# Nanobody mutations against a BrnT family toxin

Target, a bacterial BrnT family toxin: MRFEWDPEKAKKNLKKHGVSFEEAVTVFYDPLSATFDDPDHSVGEYRYITIGLSSRDRLLVVAHAERGESLRIINARTATAHERKKHEG

Starting nanobody, numbered sequentially along the chain: QVQLVETGGGLVQPGGSLRLSCAASGFTFSNSLMGWARQVPGKGLEWVSYIYPRGFTLYQDSVKGRFTISRDNAKSTVYLQMNSLKPEDTAVYYCATTPTSGGYKFGMKSWGQGTQVTVSS

Structure prediction before any mutation:
Amino acid sequence: MRFEWDPEKAKKNLKKHGVSFEEAVTVFYDPLSATFDDPDHSVGEYRYITIGLSSRDRLLVVAHAERGESLRIINARTATAHERKKHEG
Amino acid sequence: QVQLVETGGGLVQPGGSLRLSCAASGFTFSNSLMGWARQVPGKGLEWVSYIYPRGFTLYQDSVKGRFTISRDNAKSTVYLQMNSLKPEDTAVYYCATTPTSGGYKFGMKSWGQGTQVTVSS
């Protein structure tokens, strides 16, 4: 079990953003994904953002944090047009 | 200034092994996400593996089970053990750390010079 998440947050994220956390974790297997520090949200834990293509060929932005031996998924959304252009450039 | 120096590349036969090392300086290594990326001939850069500060690891699918990333915080060094090498693993391998600012390019100003790995009969 490498990825974990709160099931209620996953449900809310799917309703709000149209992205399941099951899809979100597939971004981590995109060889062209990019991961950045997210220090503005690192209160009590250090957070990161990964941008990459999902298994459904959508460019996603996935917030996550390291939790012991697993990676906790915090939220996920589709990338904006601006973010897509920067990722491709 | 961040400095990353890769070593350990070379020519190997398919099925062989290599261990890459990356010596890091100029930043707080123990708090940094570290990784390996590779430049495959005729293609762009792609990530290979990440290692998080507390030891969580990620691998792209094509290398999972064959490559192992590790870190030694006392030596400020990250390693990539590459086993069962295939011709498609031929690339320049770069050690990298993620930027804290909003760039989307993997480690462009935080890369080493790269080390060539060639897998050929």
């Amino acid at each position: 079990m490498r990825f974990e998440w709160d099931p209620e947050k996953a449900k809310k994220n799917l309703k709000k953003h149209g992205v399941s956390f099951e899809e979100a974790v597939t971004v981590f297997y995109d060889p062209l994904s990019a991961t950045f520090d997210d220090p503005d949200h690192s209160v009590g834990e250090y957070r990161y953002i990964t941008i990459g293509l999902s298994s459904r060929d959508r460019l996603l932005v996935v917030a996550h944090a390291e939790r012991g031996e697993s990676l906790r998924i915090i939220n996920a959304r589709t990338a904006t047009a601006h973010e897509r252009k920067k990722h491709e450039g | 200034q961040v400095q990353l120096v890769e070593t350990g590349g070379g020519l190997v036969q398919p099925g062989g092994s290599l261990r890459l090392s990356c010596a890091a300086s100029g930043f707080t290594f123990s708090n940094s996400l570290m990784g390996w990326a590779r430049q495959v001939p005729g293609k762009g850069l792609e990530w290979v593996s990440y290692i998080y500060p507390r030891g969580f690891t990620l691998y792209q699918d094509s290398v999972k089970g064959r490559f192992t990333i590790s870190r030694d915080n006392a030596k400020s060094t990250v390693y990539l053990q590459m086993n069962s090498l295939k011709p498609e693993d031929t690339a320049v391998y770069y050690c990298a750390t993620t930027p804290t600012s909003g760039g989307y390019k993997f480690g462009m100003k935080s890369w080493g010079q790269g080390t060539q790995v060639t897998v050929s009969s």

All structures and binding outcomes here are computed predictions, not laboratory measurements.

## 1. F56W and P99A

The binder's F56, in CDR2, lies against target E66, E69, S70 and L71, while its P99, in CDR3, rests on target F36. True or false: F56W with P99A would impair recognition?

Result: True; predicted recognition is greatly impaired. W56 reaches target M1, R2 and F3 but leaves E69, and A99 gives up F36. Binder F106 also meets target L32. The added contacts evidently do not compensate, though either mutation could be responsible.

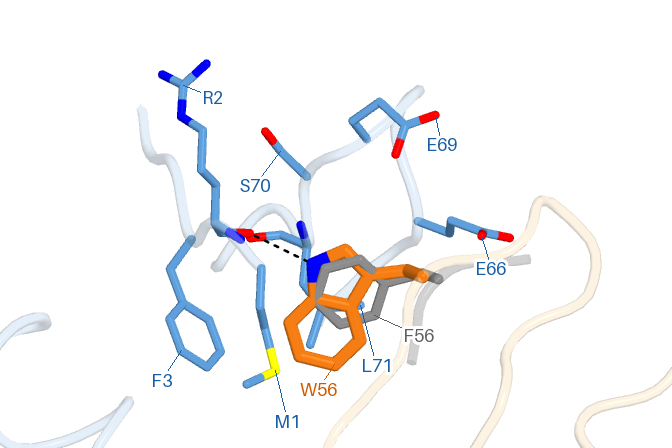
F56W near target M1, R2, F3, E66 and L71, with the old side chain gray, the new one orange and target residues blue. Throughout, dashed lines are the polar contacts of just the one model drawn; some don't hold up in repeat predictions, and the text doesn't count them.

## 2. Y52E

The binder's Y52, in CDR2, nestles among target Y48, H64, E66 and L71 and hydrogen-bonds to H64. Y52E: keep or toss?

Result: Toss; predicted binding is far worse, and no reliable bound arrangement emerges. Glutamate probably fails to replace the ring's packing, and its negative charge may clash with target E66.

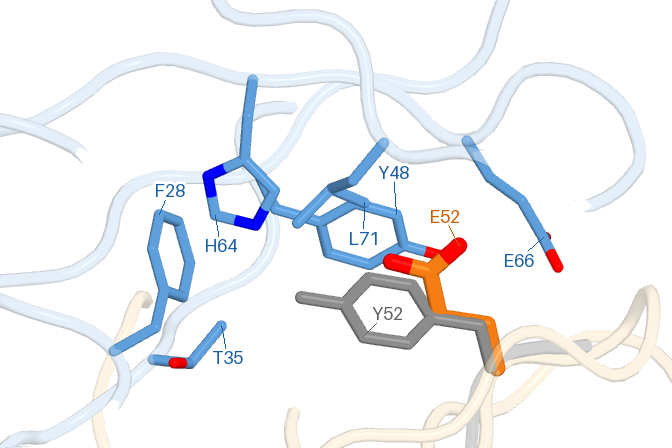
Y52E laid onto the earlier design's pose, near target Y48, H64, E66 and L71.

## 3. G102R

The binder's G102, in CDR3, only grazes target K86. Would you expect G102R to loosen the hold?

Result: No, the predicted hold is about the same, and the mutation is not kept. R102 finds no lasting partner, which suggests that this position lies outside the working interface.

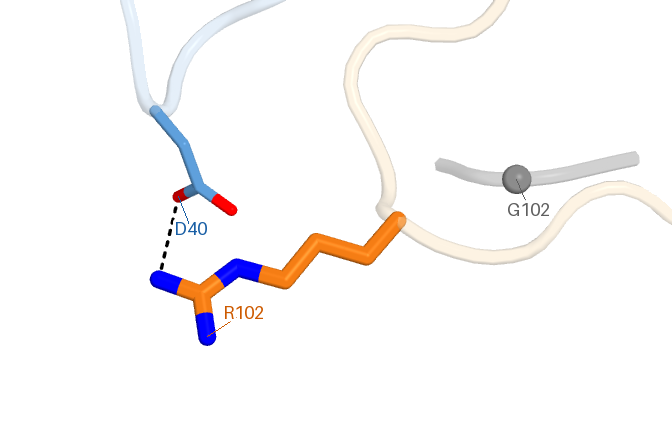
G102R with target D40.

## 4. Y52G and F56L

Both of these binder rings lean on target E66 and L71, and Y52 also bonds to target H64. What is the binding outcome of Y52G with F56L?

Result: A large predicted reduction, with no dependable placement on the target. Glycine removes one side chain and leucine shrinks the other, plausibly hollowing out the patch. Their separate costs are unknown.

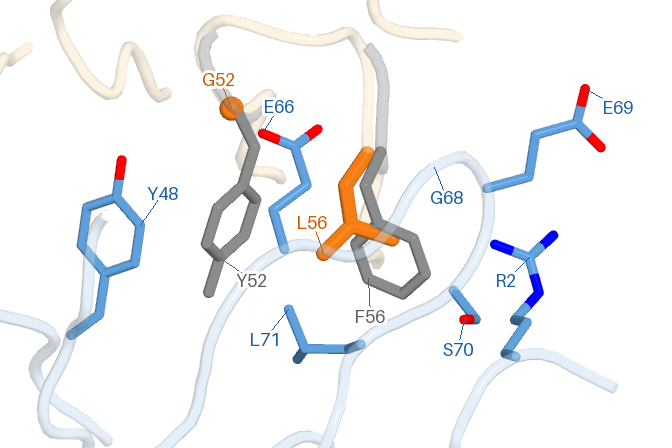
F56L and Y52G laid onto the earlier design's pose, near target Y48, E66, S70 and L71.

## 5. Y52F and T100G

The binder's Y52 hydrogen-bonds to target H64, while its T100, in CDR3, brushes target D37 and P39. True or false: Y52F with T100G would impair recognition?

Result: True; recognition is predicted to fall sharply. F52 keeps the ring's neighbors but cannot bond to H64. G100 still skims D37, and binder E46 loses target P31. The missing hydroxyl is a suspect, although the glycine could also contribute.

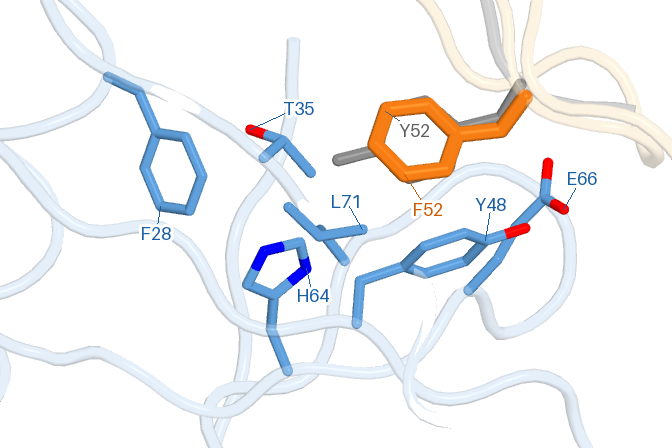
Y52F among target Y48, H64, E66 and L71.

## 6. P53D

The binder's P53, in CDR2, makes only glancing contact with target Y48 and E66. P53D: keep or toss?

Result: Toss; predicted binding worsens greatly, and the complex cannot be modelled with confidence. Such light contacts hardly explain this. Proline may hold the loop in shape, or aspartate may be repelled by target E66.

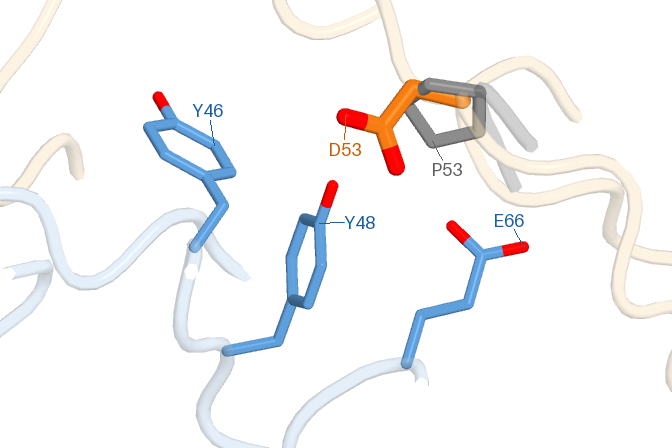
P53D laid onto the earlier design's pose, near target Y46, Y48 and E66.

## 7. Y52F

The binder's Y52 offers a ring to target Y48, H64, E66 and L71, and a hydroxyl to H64. Would you expect Y52F alone to loosen the hold?

Result: Yes, the predicted hold is far looser, and this time the binding position is uncertain. Only the hydroxyl has been removed, so its bond to H64 probably matters a great deal.

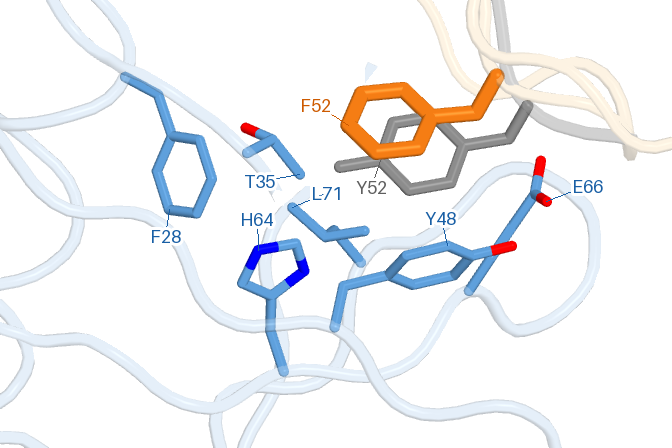
Y52F with target Y48, H64, E66 and L71.

## 8. Y52I and F56V

The binder's Y52 and F56 together cover the target strands carrying H64, E66 and L71. What is the binding outcome of Y52I with F56V?

Result: A steep predicted drop, with no trustworthy pose. Hydrophobic character alone seems insufficient: these branched side chains lack the reach and flat faces of the rings, and isoleucine cannot bond to H64.

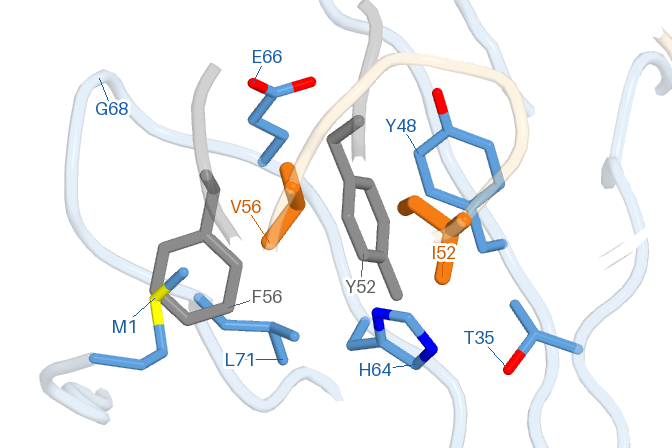
F56V and Y52I with target Y48, H64, E66 and L71.

## 9. Y52H and Y104P

The binder's Y52 bonds to target H64, and its Y104, in CDR3, lies against target K86 and H87. True or false: Y52H with Y104P would impair recognition?

Result: True; modelled recognition is much poorer, and the binder finds no clear seat. Histidine may be too short to stand in for tyrosine, and proline may distort CDR3. This variant cannot separate the two effects.

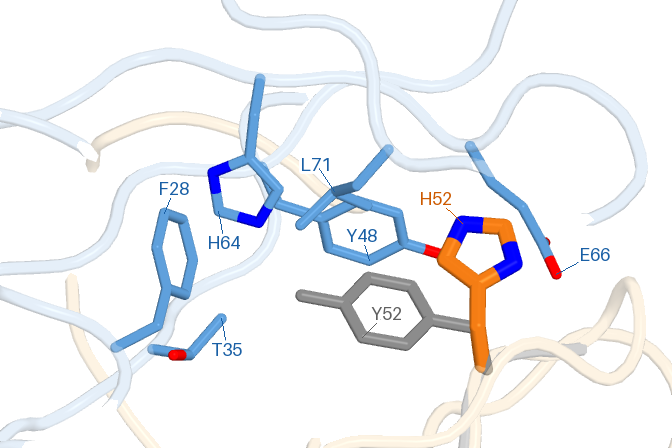
Y52H laid onto the earlier design's pose, near target Y48, H64, E66 and L71.

## 10. F56Q

The binder's F56 contacts target E66, E69, S70 and L71, and its backbone hydrogen-bonds to E66. F56Q: keep or toss?

Result: Toss; predicted binding is much weaker. Q56 retains the backbone bond and the other neighbors but loses L71. A flexible, polar side chain is probably a poor substitute for a phenyl ring against that leucine.

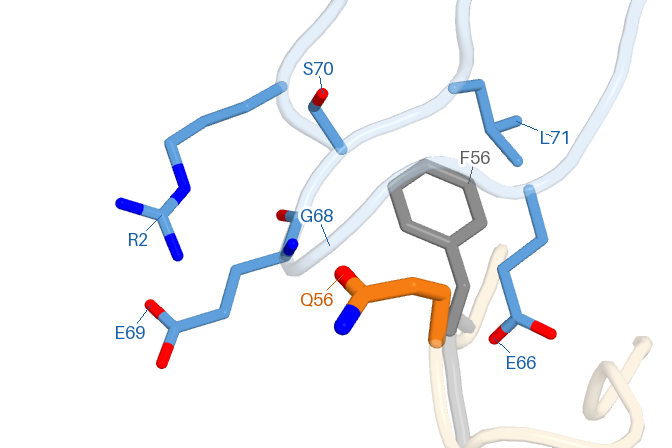
F56Q near target E66, E69, S70 and L71.

## 11. P99K

The binder's P99 sits against target F36. Would you expect P99K to loosen the hold?

Result: No, it tightens the predicted hold, and this variant becomes the running best. K99 trades the F36 contact for a salt bridge with target D37. Pairing with that negative charge appears to be worth more than the proline's packing.

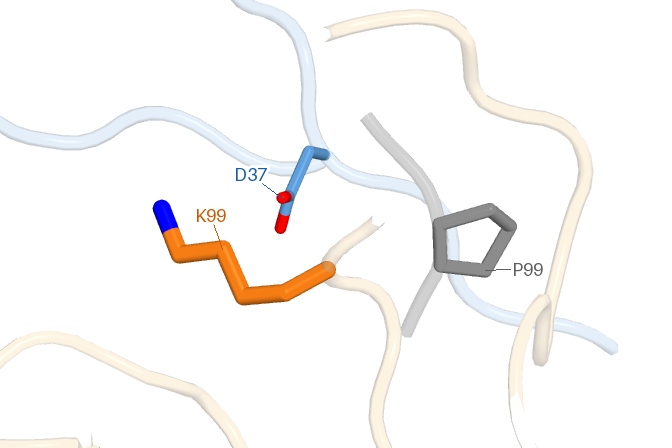
P99K with target D37, the old binder laid onto the new pose.

## 12. R54K and Y104F

In the running best, the binder's R54, in CDR2, touches target E66 and bonds to it through the backbone, while its Y104 now has no stable contact. What is the binding outcome of R54K with Y104F?

Result: A predicted improvement, and both mutations join P99K in the running best. K54 preserves the E66 contacts, F104 grazes target K86, and binder framework residue Q60 settles against target P31. These small shifts do not clearly explain the gain, and neither mutation can be credited alone.

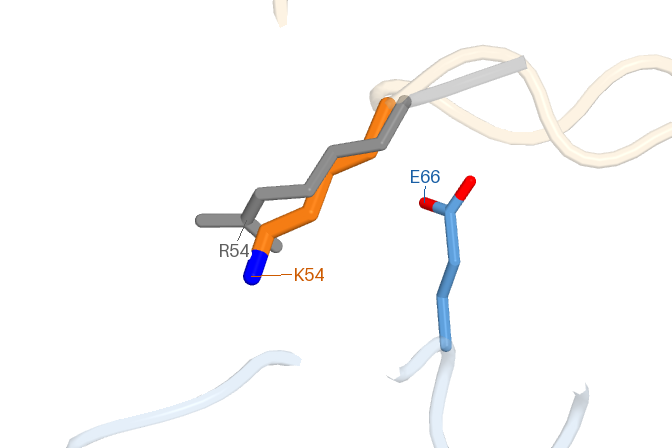
R54K beside target E66.

## 13. Y52T

In the running best, the binder's Y52 still sits among target Y48, H64, E66 and L71, bonded to H64. True or false: Y52T would impair recognition?

Result: True; predicted recognition suffers badly, and no convincing complex forms. Threonine has a hydroxyl, but its short side chain presumably can neither reach H64 nor fill the space left by the ring.

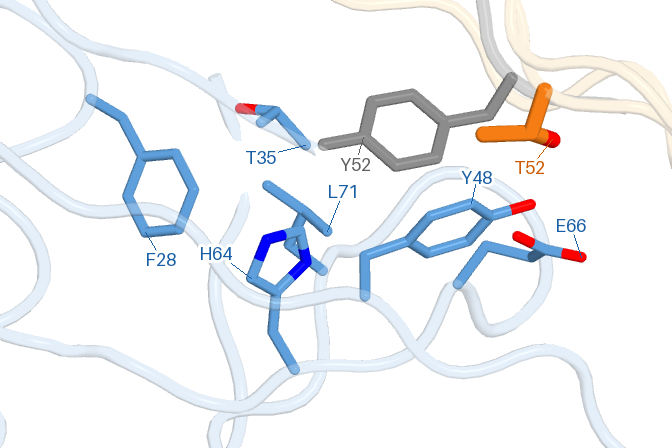
Y52T with target Y48, H64, E66 and L71.

## 14. T98L and F104Y

The binder's T98, in CDR3, lies on target T35 and F36 and hydrogen-bonds to D37. Its F104 just reaches target K86. T98L with F104Y: keep or toss?

Result: Toss; predicted binding worsens. L98 keeps T35 and F36 and adds target Y48, but cannot bond to D37. Y104 only skims target E83 and K86. The binder also loses its K99 salt bridge and its Q60 contact with target P31. Leaving D37 unpaired is a likely cause, though the reversal at 104 may share the blame.

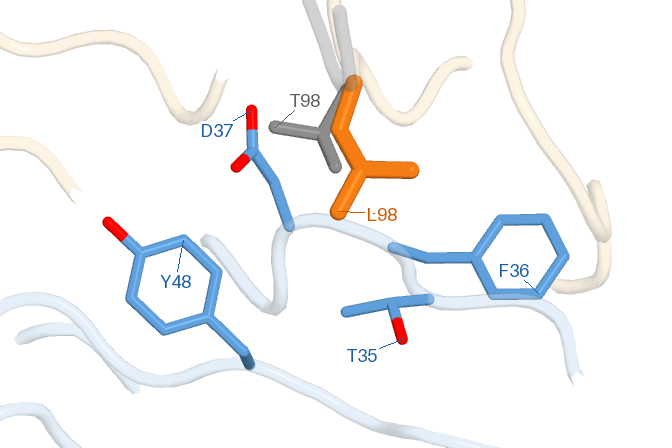
T98L near target T35, F36, D37 and Y48.

## 15. Y59R and G103R

The binder's Y59, in CDR2, has no persistent target contact, and its G103, in CDR3, brushes target F36. Would you expect Y59R with G103R to loosen the hold?

Result: No, the computed hold is essentially unchanged, and the running best stands. R59 only grazes target M1, and R103 finds no regular partner. Added positive charge seems to do little without an acidic group to pair with.

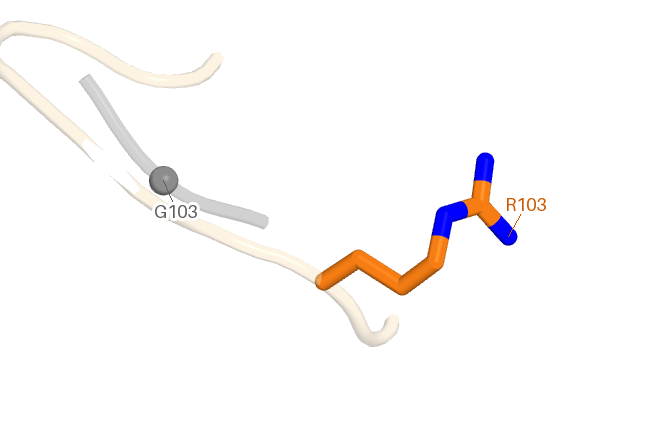
G103R with the old binder laid onto the new pose and no target residue close enough to draw.

## 16. N31H

In the running best, the binder's N31, in CDR1, rests against target Y46 and hydrogen-bonds to it. What is the binding outcome of N31H?

Result: No meaningful predicted shift, so N31 stays. H31 makes the same packing contact and a hydrogen bond with Y46, suggesting that either polar side chain can do this job.

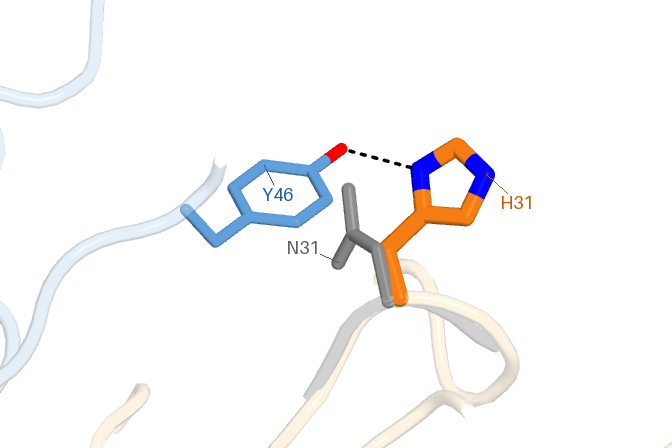
N31H beside target Y46.

## 17. Y59W and T98H

The binder's Y59 stays largely clear of the target, while its T98 touches target T35 and F36 and bonds to D37. True or false: Y59W with T98H would impair recognition?

Result: True; predicted recognition is far worse. W59 gains no firm contact, and H98 bonds to D37 but leaves T35 and F36. Elsewhere, binder N31 and E46 lose target Y46 and P31, while binder L33 gains target T35 and binder W47 adds a bond to the P31 backbone. The bulkier histidine may shift the whole fit, but an effect of W59 cannot be excluded.

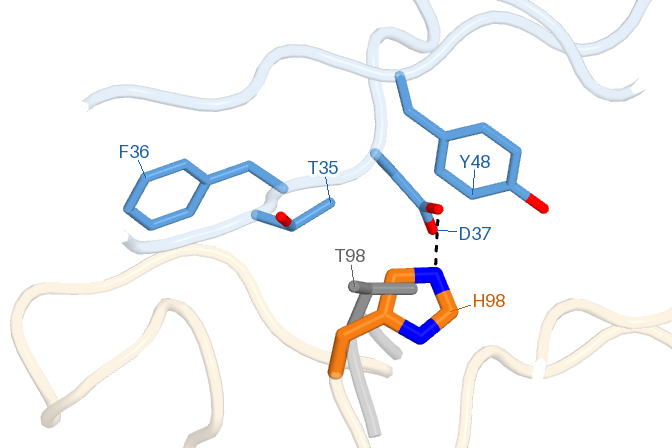
T98H near target T35, F36, D37 and Y48.

## What this target wants from a binder

The best design carries R54K, P99K and Y104F. It is predicted to bind far better than the start, with a confidently modelled interface.

Final sequence: QVQLVETGGGLVQPGGSLRLSCAASGFTFSNSLMGWARQVPGKGLEWVSYIYPKGFTLYQDSVKGRFTISRDNAKSTVYLQMNSLKPEDTAVYYCATTKTSGGFKFGMKSWGQGTQVTVSS

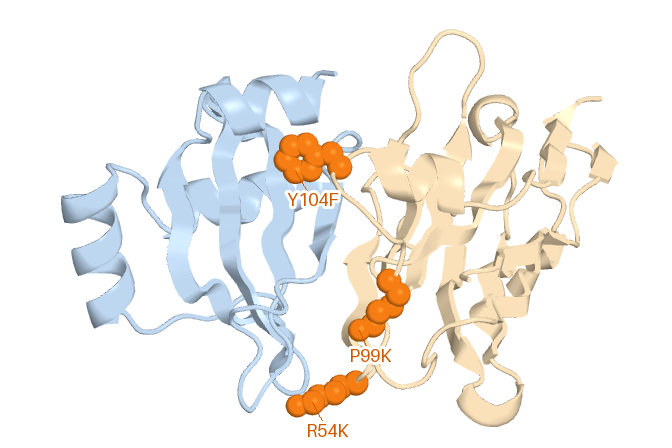
The final complex, with the target pale blue, the binder pale orange and side chains that differ from the start as orange spheres.

The predictions favor an intact CDR2 against target Y48, H64, E66 and L71. Binder position 52 needs tyrosine, apparently for both its ring and its bond to H64. Proline suits 53, phenylalanine suits 56, and lysine is accepted at 54. The backbone of binder residues 54 to 56 bonds to target E66.

In CDR3, the predictions favor pairing with target D37: a compact hydrogen-bonding threonine at 98 and a positively charged lysine at 99. In CDR1, asparagine or histidine at 31 serves target Y46. The binder's framework residue W47 bonds to target D30, P31 and S33 in the final model, although no variant tests its importance.

The predictions argue against replacing Y52, adding acidic side chains near target E66, or putting a polar residue such as glutamine at 56. Bulkier residues at 98 also fare poorly, though only paired mutations test them. Arginines at peripheral binder positions 59, 102 and 103 bring no predicted benefit.